Q: The target is a DNA methylase from Pseudomonas, possibly a single domain of it.

Target sequence: MPPKHRPLPAWHKQRARELRTTATDAEVRLWYCLRSGRLGGLKFRRQHPLPPYILDFYCEAAKLAVELDGSQHGGEDDAARTLDLEREGIMVLRFWNDQALKETEAVLQEIYRVASERIALLTL

Starting minibinder: MKRIIAMLKKIIMDLIQLRHDLRQAKYRGDGKDAEELQKMIDEVEEMIKTFTSMALEAKEIEKRQ

In silico complex, binder last:
Amino acid sequence: MPPKHRPLPAWHKQRARELRTTATDAEVRLWYCLRSGRLGGLKFRRQHPLPPYILDFYCEAAKLAVELDGSQHGGEDDAARTLDLEREGIMVLRFWNDQALKETEAVLQEIYRVASERIALLTL
Amino acid sequence: MKRIIAMLKKIIMDLIQLRHDLRQAKYRGDGKDAEELQKMIDEVEEMIKTFTSMALEAKEIEKRQ
């Protein structure tokens, strides 16, 4: 039995397509900058599993997860995820998808700053 | 001494997160959230000053035996 559903209006389809495209571009742009130790020698992994979660980008040395979000939310699911990761000693650093595309260098500088500060504290 | 240093590490970790949150609130133009975050940052910075002073004082007492 199929559930109730209605076809999306055309403007909803266009909006959804725009959001998916921005998220894909942002993830690709950021990974290109983070991969292979390109950001100051920091080693990031992509799509790192930490059940029940999968982290967008993860640096073990800093215990730092970097995640990309759409422009429209920051809901309760994000808060619960953050608390669960804090129990594992992992900080979650969130950026908007459009922020990662429009201000890539500033985003990279923030990631580097946070990671460096955490590495220093974790080695004390 | 170890308790004071552990508290400082935790407080500084919190400050790192708060500063990032403030950057993100400013990016979104959320002036109310940014104002609230700045107040929290100010309070945490004062706590760091306090615990740093306590750590230095405790270290001085240990040196005198």
């Amino acid at each position: 039995m199929p559930p109730k559903h209605r076809p999306l209006p055309a403007w909803h389809k266009q909006r959804a397509r725009e959001l998916r495209t921005t998220a894909t571009d942002a993830e690709v742009r950021l990974w290109y900058c983070l991969r292979s130790g390109r950001l100051g020698g920091l080693k990031f992994r992509r799509q790192h599993p930490l059940p029940p979660y999968i982290l967008d980008f993860y640096c073990e040395a800093a215990k730092l997860a970097v995640e990309l979000d759409g422009s429209q939310h920051g809901g309760e699911d994000d808060a619960a995820r953050t608390l669960d990761l804090e129990r594992e000693g992992i900080m979650v650093l969130r950026f908007w998808n459009d922020q990662a595309l429009k201000e890539t260098e500033a985003v990279l500088q923030e990631i580097y700053r946070v990671a460096s500060e955490r590495i220093a504290l974790l080695t004390l | 001494m170890k308790r004071i240093i552990a508290m400082l590490k935790k407080i500084i970790m919190d400050l790192i997160q708060l500063r990032h949150d403030l950057r993100q609130a400013k990016y979104r133009g959320d002036g109310k959230d940014a104002e609230e975050l700045q107040k929290m940052i100010d309070e945490v910075e004062e706590m760091i000053k306090t615990f740093t002073s306590m750590a230095l004082e405790a270290k001085e007492i240990e040196k005198r035996q």

A: All structures and changes in binding described here are computed, and none is measured.

Q: What does Lys9Tyr + Arg23Glu + Gln24Asn do? On the binder's first helix, Lys9 packs on the target's Leu124 and hydrogen-bonds to its backbone, Arg23 forms a salt bridge with target Glu110, and Gln24 hydrogen-bonds to target Gln99.

A: The variant is predicted to bind far more weakly, with no reliable placement on the target. Glu23 would turn an attraction to Glu110 into a repulsion, a plausible cause, though the swaps cannot be separated here.

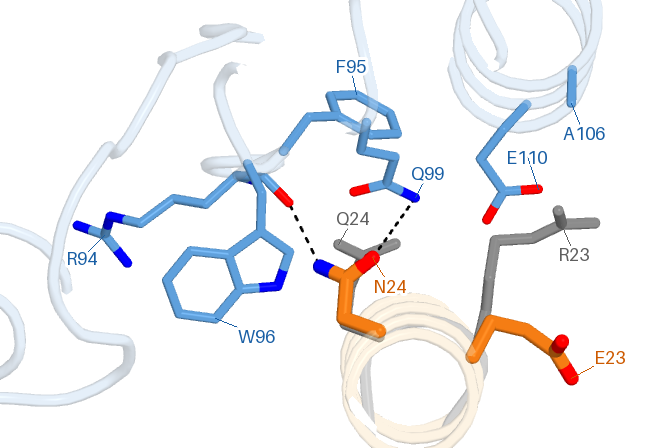
Gln24Asn and Arg23Glu are shown near target Gln99 and Glu110, with old side chains gray, new ones orange and target residues blue. Each close-up shows one of several predicted models, with close polar atoms joined by dashes; only those that persist from model to model count as bonds in the text.

Q: And Met13Val + His20Phe + Arg23Asn? Met13 lies against the target's Arg118, Leu121 and Leu122. His20 packs on target Leu93 and Phe95 and hydrogen-bonds to Glu110 and the Arg94 backbone, while Arg23 pairs with Glu110.

A: Predicted binding is much weaker, and the binder's position is uncertain. Valine has less reach, phenylalanine cannot make histidine's hydrogen bonds, and asparagine has no charge. Any of these could contribute.

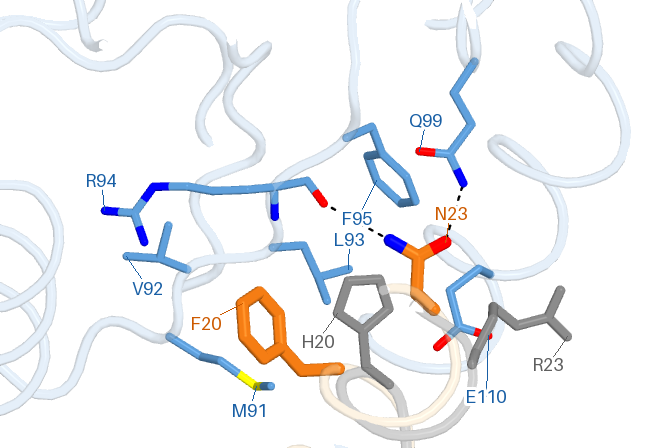
His20Phe and Arg23Asn are shown with target Leu93, Arg94, Phe95 and Glu110.

Q: What about Ile16Gln alone? Ile16 rests on the target's Met91, Val114 and Glu117.

A: This one is expected to bind far more weakly, with no convincing complex. Met91 and Val114 offer a greasy surface, where a polar amide would probably give up water without finding hydrogen-bond partners.

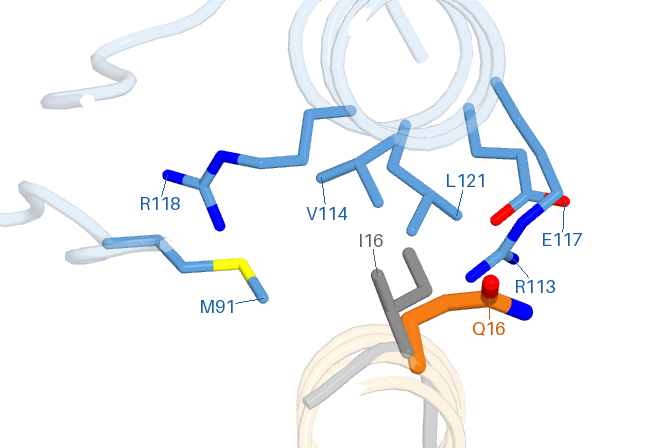
Ile16Gln, laid onto the starting design's pose, is shown with target Met91, Val114 and Glu117.

Q: How does Lys9Asp fare? This is the lysine that meets the target's Leu124.

A: It is predicted to bind much more weakly, and no dependable pose emerges. Aspartate is short and negative, so it probably neither covers the leucine nor donates a hydrogen bond to its backbone.

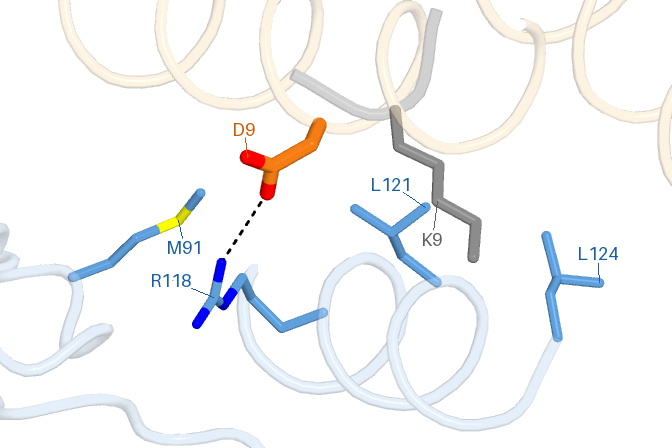
Lys9Asp is shown with target Leu121 and Leu124.

Q: And Tyr27Glu? Tyr27 packs against the target's Trp96, Gln99 and Glu103 and hydrogen-bonds to Asp98.

A: The prediction is far weaker binding, with the docking unresolved. Glutamate removes the ring and would bring a negative charge near Asp98 and Glu103, both likely costs.

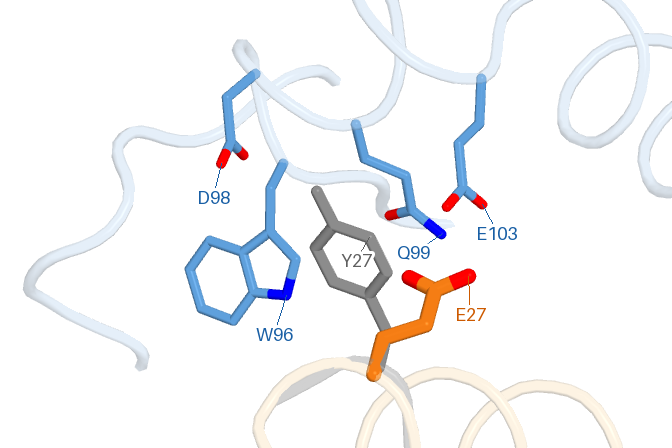
Tyr27Glu, laid onto the starting design's pose, is shown with target Trp96, Asp98, Gln99 and Glu103.

Q: What happens with Ile12Thr + Met13Glu + Gln17Asn? Ile12 and Met13 both touch the target's Leu121, and Gln17 lies on its Met91.

A: The variant is predicted to bind far more weakly and has no trustworthy pose. Together the swaps shorten side chains and add polarity, which may leave those hydrophobic target residues poorly covered.

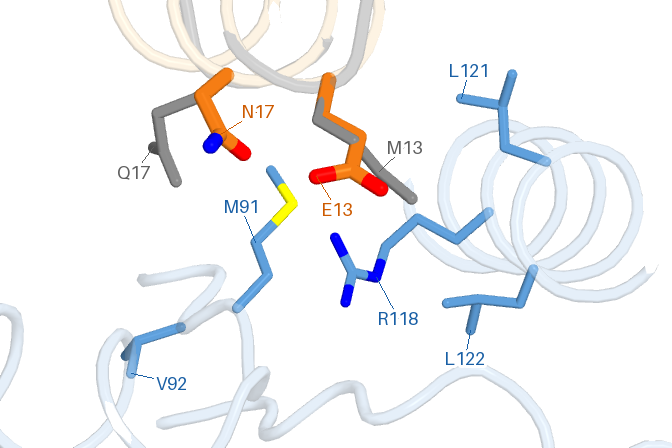
Met13Glu and Gln17Asn, laid onto the starting design's pose, are shown with target Met91, Arg118 and Leu121.

Q: What about Tyr27Arg, replacing the ring that sits by the target's Trp96 and Asp98?

A: Much weaker binding is predicted, again without a clear placement. A positive charge might seem suited to Asp98 and Glu103, but since both charges fare badly here, tyrosine's ring and hydroxyl probably matter more.

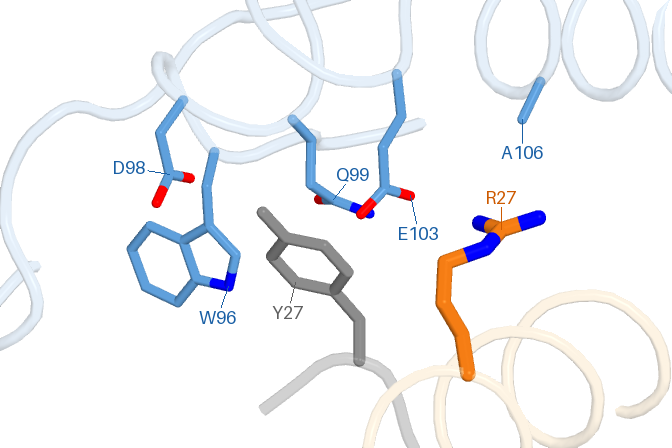
Tyr27Arg is shown with target Trp96, Asp98 and Glu103.

Q: And Gln24Asn by itself? Gln24 hydrogen-bonds to the target's Gln99.

A: It is predicted to bind more weakly. Asn24 instead bonds to the target's Arg94 backbone and packs on Trp96, while binder Arg23 gains a hydrogen bond to the backbone of target Ala106. The shorter amide apparently cannot reach Gln99, and the new contacts do not seem to compensate.

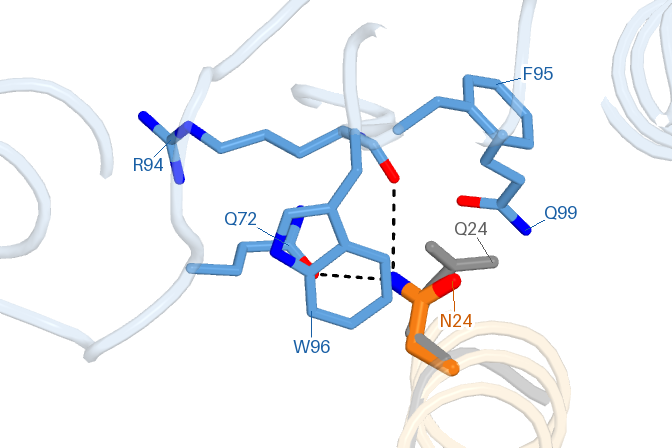
Gln24Asn is shown with target Arg94, Trp96 and Gln99.

Q: How about Lys9Leu + Ile16Val + Gln24Asn? The original residues meet the target at Leu124, the Met91 and Val114 patch, and Gln99, respectively.

A: Binding is expected to be far weaker, and the complex is poorly defined. The loss exceeds that of Gln24Asn alone, suggesting a further cost from leucine's inability to hydrogen-bond, valine's smaller size, or both.

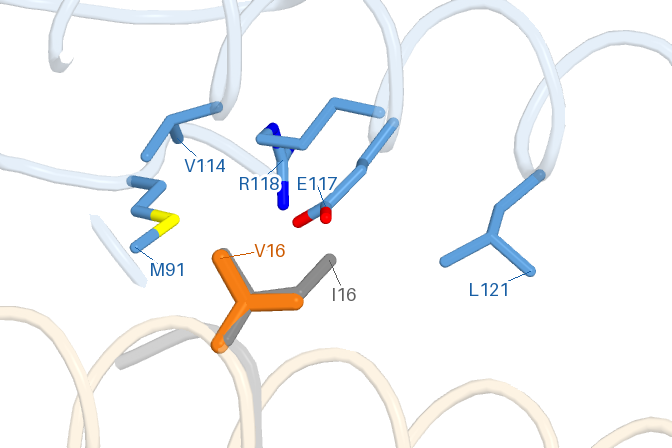
Ile16Val is shown with target Met91, Val114 and Glu117.

Q: What does Arg19Ser + His20Trp + Tyr27Asn do? Arg19 only grazes the target's Arg113, His20 sits on its Leu93 and Phe95, and Tyr27 lies against its Trp96.

A: This variant is predicted to bind much more weakly, with no credible arrangement of the two chains. Tryptophan may crowd position 20, and asparagine removes the ring at 27, but neither effect is isolated.

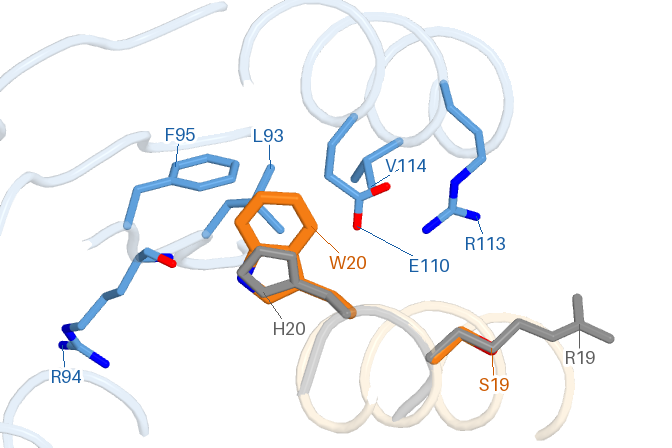
His20Trp and Arg19Ser, laid onto the starting design's pose, are shown with target Leu93, Phe95 and Arg113.

Q: And Lys9Tyr + Gln24Lys + Tyr27Arg? The original residues hydrogen-bond to the target's Leu124 backbone, Gln99 and Asp98, respectively.

A: Far weaker binding is predicted, and the pose stays in doubt. Tyr27Arg does as much on its own, so little can be learned about the other swaps. The starting design is still the incumbent.

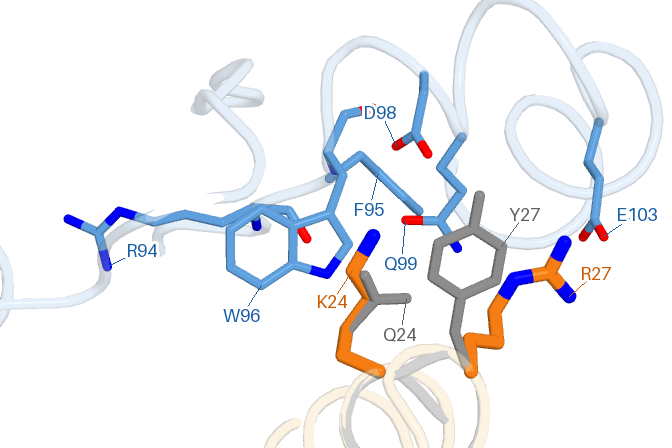
Tyr27Arg and Gln24Lys, laid onto the starting design's pose, are shown with target Trp96, Asp98 and Gln99.

Q: What about Ile12Tyr + Met13Trp + Arg28Lys? On the target, Ile12 touches Leu121, Met13 touches Arg118, Leu121 and Leu122, and Arg28 touches Trp96.

A: The variant is predicted to bind more tightly and becomes the incumbent, carrying all three swaps forward. Tyr12 stays on Leu121 and Lys28 on Trp96. Trp13 keeps Arg118 but trades the leucines for the target's Glu86, Gly89, Ile90 and Met91, while binder Arg19 comes close to the like-charged target Arg113. Broader packing by the rings may explain the gain, though no single swap can be credited.

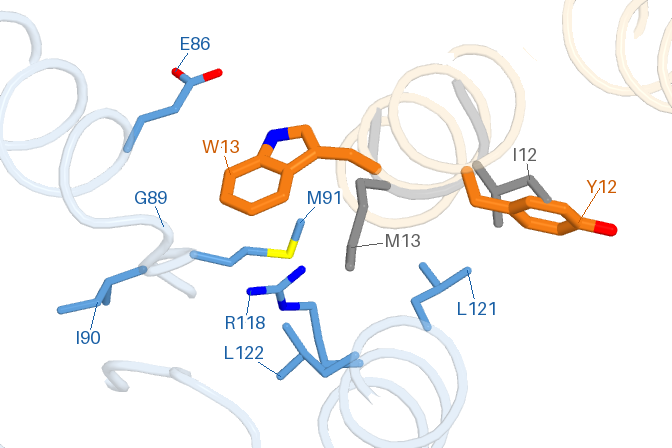
Met13Trp and Ile12Tyr are shown with target Glu86, Ile90, Met91, Arg118 and Leu121.

Q: From that incumbent, what does Tyr12Lys do? Tyr12 packs on the target's Leu121.

A: Predicted binding is weaker. Lys12 still touches Leu121, and binder Arg19 is no longer close to target Arg113. Despite that relief, a flexible, charged chain probably covers the leucine less well than a ring.

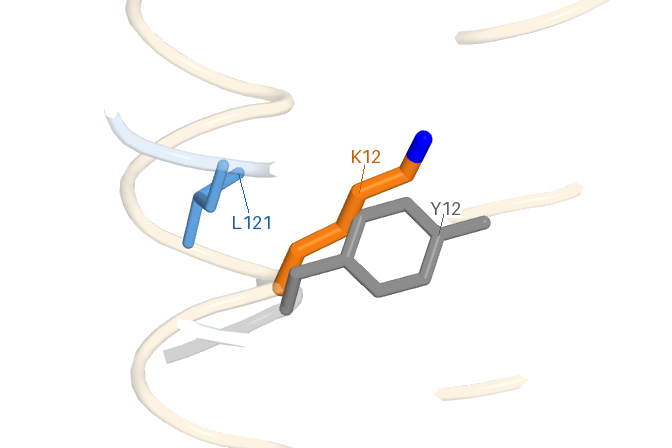
Tyr12Lys is shown with target Leu121.

Q: And Tyr12Arg, at the same contact with the target's Leu121?

A: It is predicted to bind far more weakly, although Arg12 also packs on Leu121. Positive charge seems unwelcome here, but the contacts do not explain why arginine costs more than lysine.

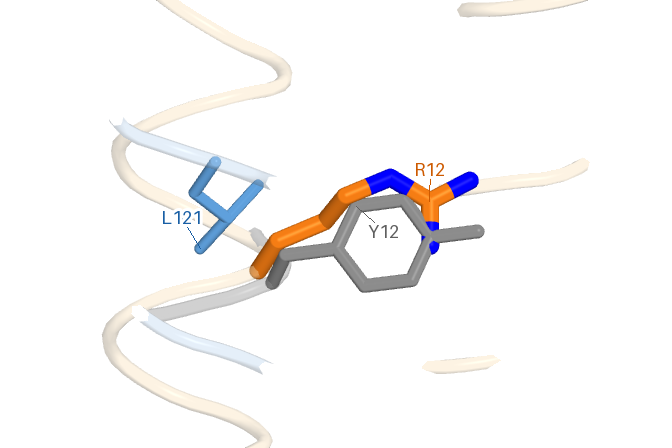
Tyr12Arg is shown with target Leu121.

Q: How does Tyr12Ile + Arg23Ser + Lys28Arg fare? These residues currently meet the target's Leu121, Glu110 and Trp96, respectively.

A: Weaker binding is expected. Ile12 keeps Leu121, Ser23 only brushes Glu110, and Arg28 has no lasting contact. Elsewhere, binder Lys9 reaches target Leu121, and binder Arg19 packs on target Arg113 and pairs with Glu117. Losing the Glu110 salt bridge is a plausible cost, but the two reversions to starting residues may share the blame.

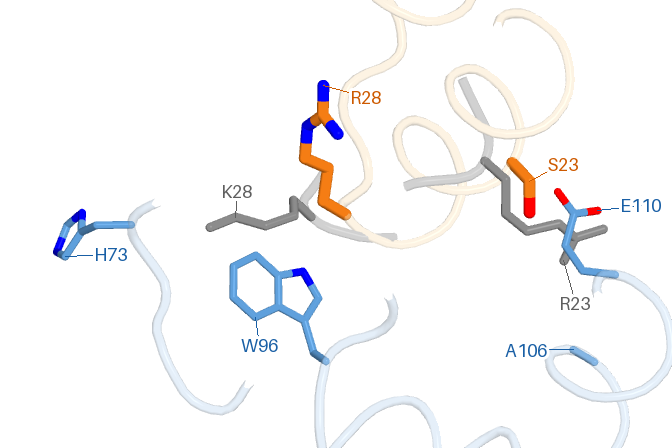
Arg23Ser and Lys28Arg are shown with target Glu110 and Trp96.

Q: What about His20Asn? His20 packs on the target's Leu93 and Phe95 and hydrogen-bonds to Glu110 and the Arg94 backbone.

A: This variant is predicted to bind more tightly and takes over as the incumbent. Asn20 keeps Leu93 and the Arg94 backbone bond but gives up Phe95 and Glu110. Binder Tyr12 now packs on target Glu117, and binder Lys10 forms a salt bridge with target Glu86, though binder Asp14 also nears that acid. A compact amide may let the helix settle better while preserving the bond to the target's strand, which would fit the poor showing of variants with larger rings here.

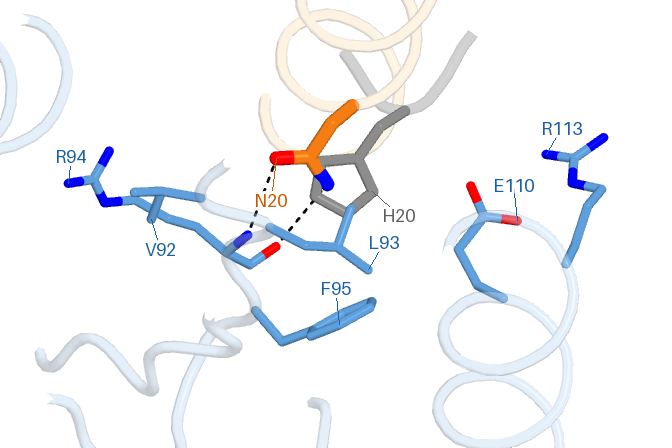
His20Asn is shown with target Leu93, Arg94, Phe95 and Glu110.

Q: What does Ile16Met + Gln17Lys + Glu35Ala do to that incumbent? Ile16 rests on the target's Met91, Val114 and Glu117, and Gln17 now hydrogen-bonds to its Val92 backbone. Glu35, on the binder's second helix, has no regular target contact.

A: The prediction is weaker binding. Met16 keeps Met91 and Val114 but exchanges Glu117 for Arg118, and Ala35 makes no steady contact. Lys17 pairs with target Glu86, which binder Lys10 and Asp14 both leave. One salt bridge thus replaces another while the Val92 bond disappears, possibly a net loss.

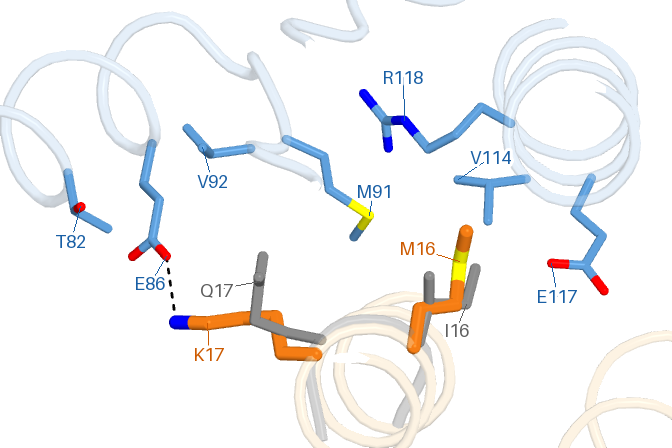
Ile16Met and Gln17Lys are shown with target Glu86, Met91, Val92 and Val114.

Q: And Ile16Met + Gln17Lys + Glu45Lys? The first two sites are as before, and Glu45, on the second helix, forms a salt bridge with the target's Arg113.

A: It is predicted to bind far more weakly. Met16 packs as in the previous variant, Lys17 again takes Glu86 from Lys10, and Lys45 loses touch with the target. Binder Ile5 gains target Leu124, but the backbone of binder Gln24 loses a hydrogen bond to target Trp96. Since the previous variant shares the first two swaps, the extra loss probably comes from reversing the charge facing Arg113.

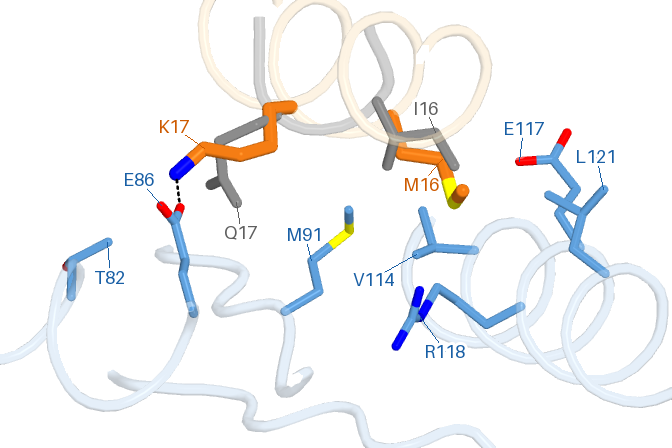
Ile16Met and Gln17Lys are shown with target Glu86, Met91, Val114 and Arg118.

Q: What about Gln17Lys alone, at the residue that bonds to the target's Val92 backbone?

A: On its own it is predicted to bind more weakly. Lys17 packs on the target's Met91 and Glu86 and forms a salt bridge with the latter, while binder Lys10 and Asp14 again lose their proximity to Glu86. The new ion pair seems a poor exchange for the backbone bond and Lys10's pairing.

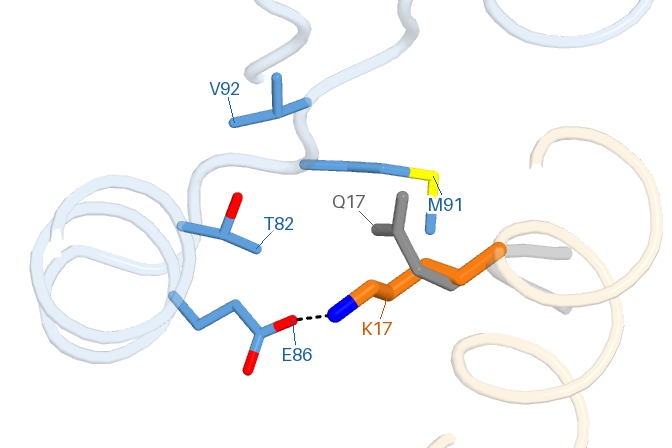
Gln17Lys is shown with target Glu86, Met91 and Val92.

Q: Which design is best overall?

A: The incumbent, with Ile12Tyr + Met13Trp + His20Asn + Arg28Lys. It is predicted to bind far more tightly than the starting design, with a confidently modelled interface.

Final sequence: MKRIIAMLKKIYWDLIQLRNDLRQAKYKGDGKDAEELQKMIDEVEEMIKTFTSMALEAKEIEKRQ

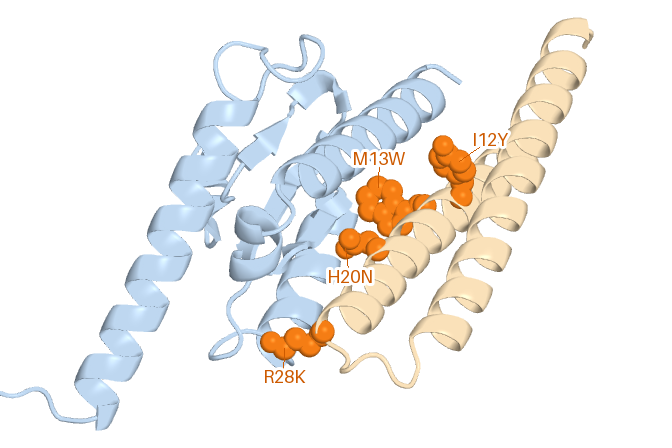
The whole final complex is shown with the target pale blue, the binder pale orange and the side chains that differ from the start as orange spheres.

Q: What does this target want from a binder?

A: The predictions favor one main helix with a hydrophobic patch at binder positions 12, 13 and 16. Tyr12 covers the target's Leu121 and bonds to its Glu117 backbone, Trp13 spreads across its Ile90, Met91 and Arg118, and Ile16 fits its Met91 and Val114. The two rings arrive together with Lys28, so their separate worth is uncertain.

Further along, the predictions favor neutral amides of the right length: Gln17 for the target's Val92 backbone, compact Asn20 for its Arg94 backbone, and Gln24 to reach its Gln99. Tyr27 supplies a ring for target Trp96 and a hydrogen bond to Asp98, with Lys28 also on Trp96.

Around these, the favored charges are complementary. Binder Lys10 pairs with target Glu86, Arg19 with Glu110 and Glu117, Arg23 with Glu110, and Glu45 with Arg113, while binder Lys9 holds target Leu124.

The single swaps argue against aspartate at 9, positive charge at 12, glutamine at 16, lysine at 17, asparagine at 24 and either charge at 27. Less directly, the combined swaps suggest avoiding bulky rings at 20, loss of the positive charge at 23 and charge reversal at 45.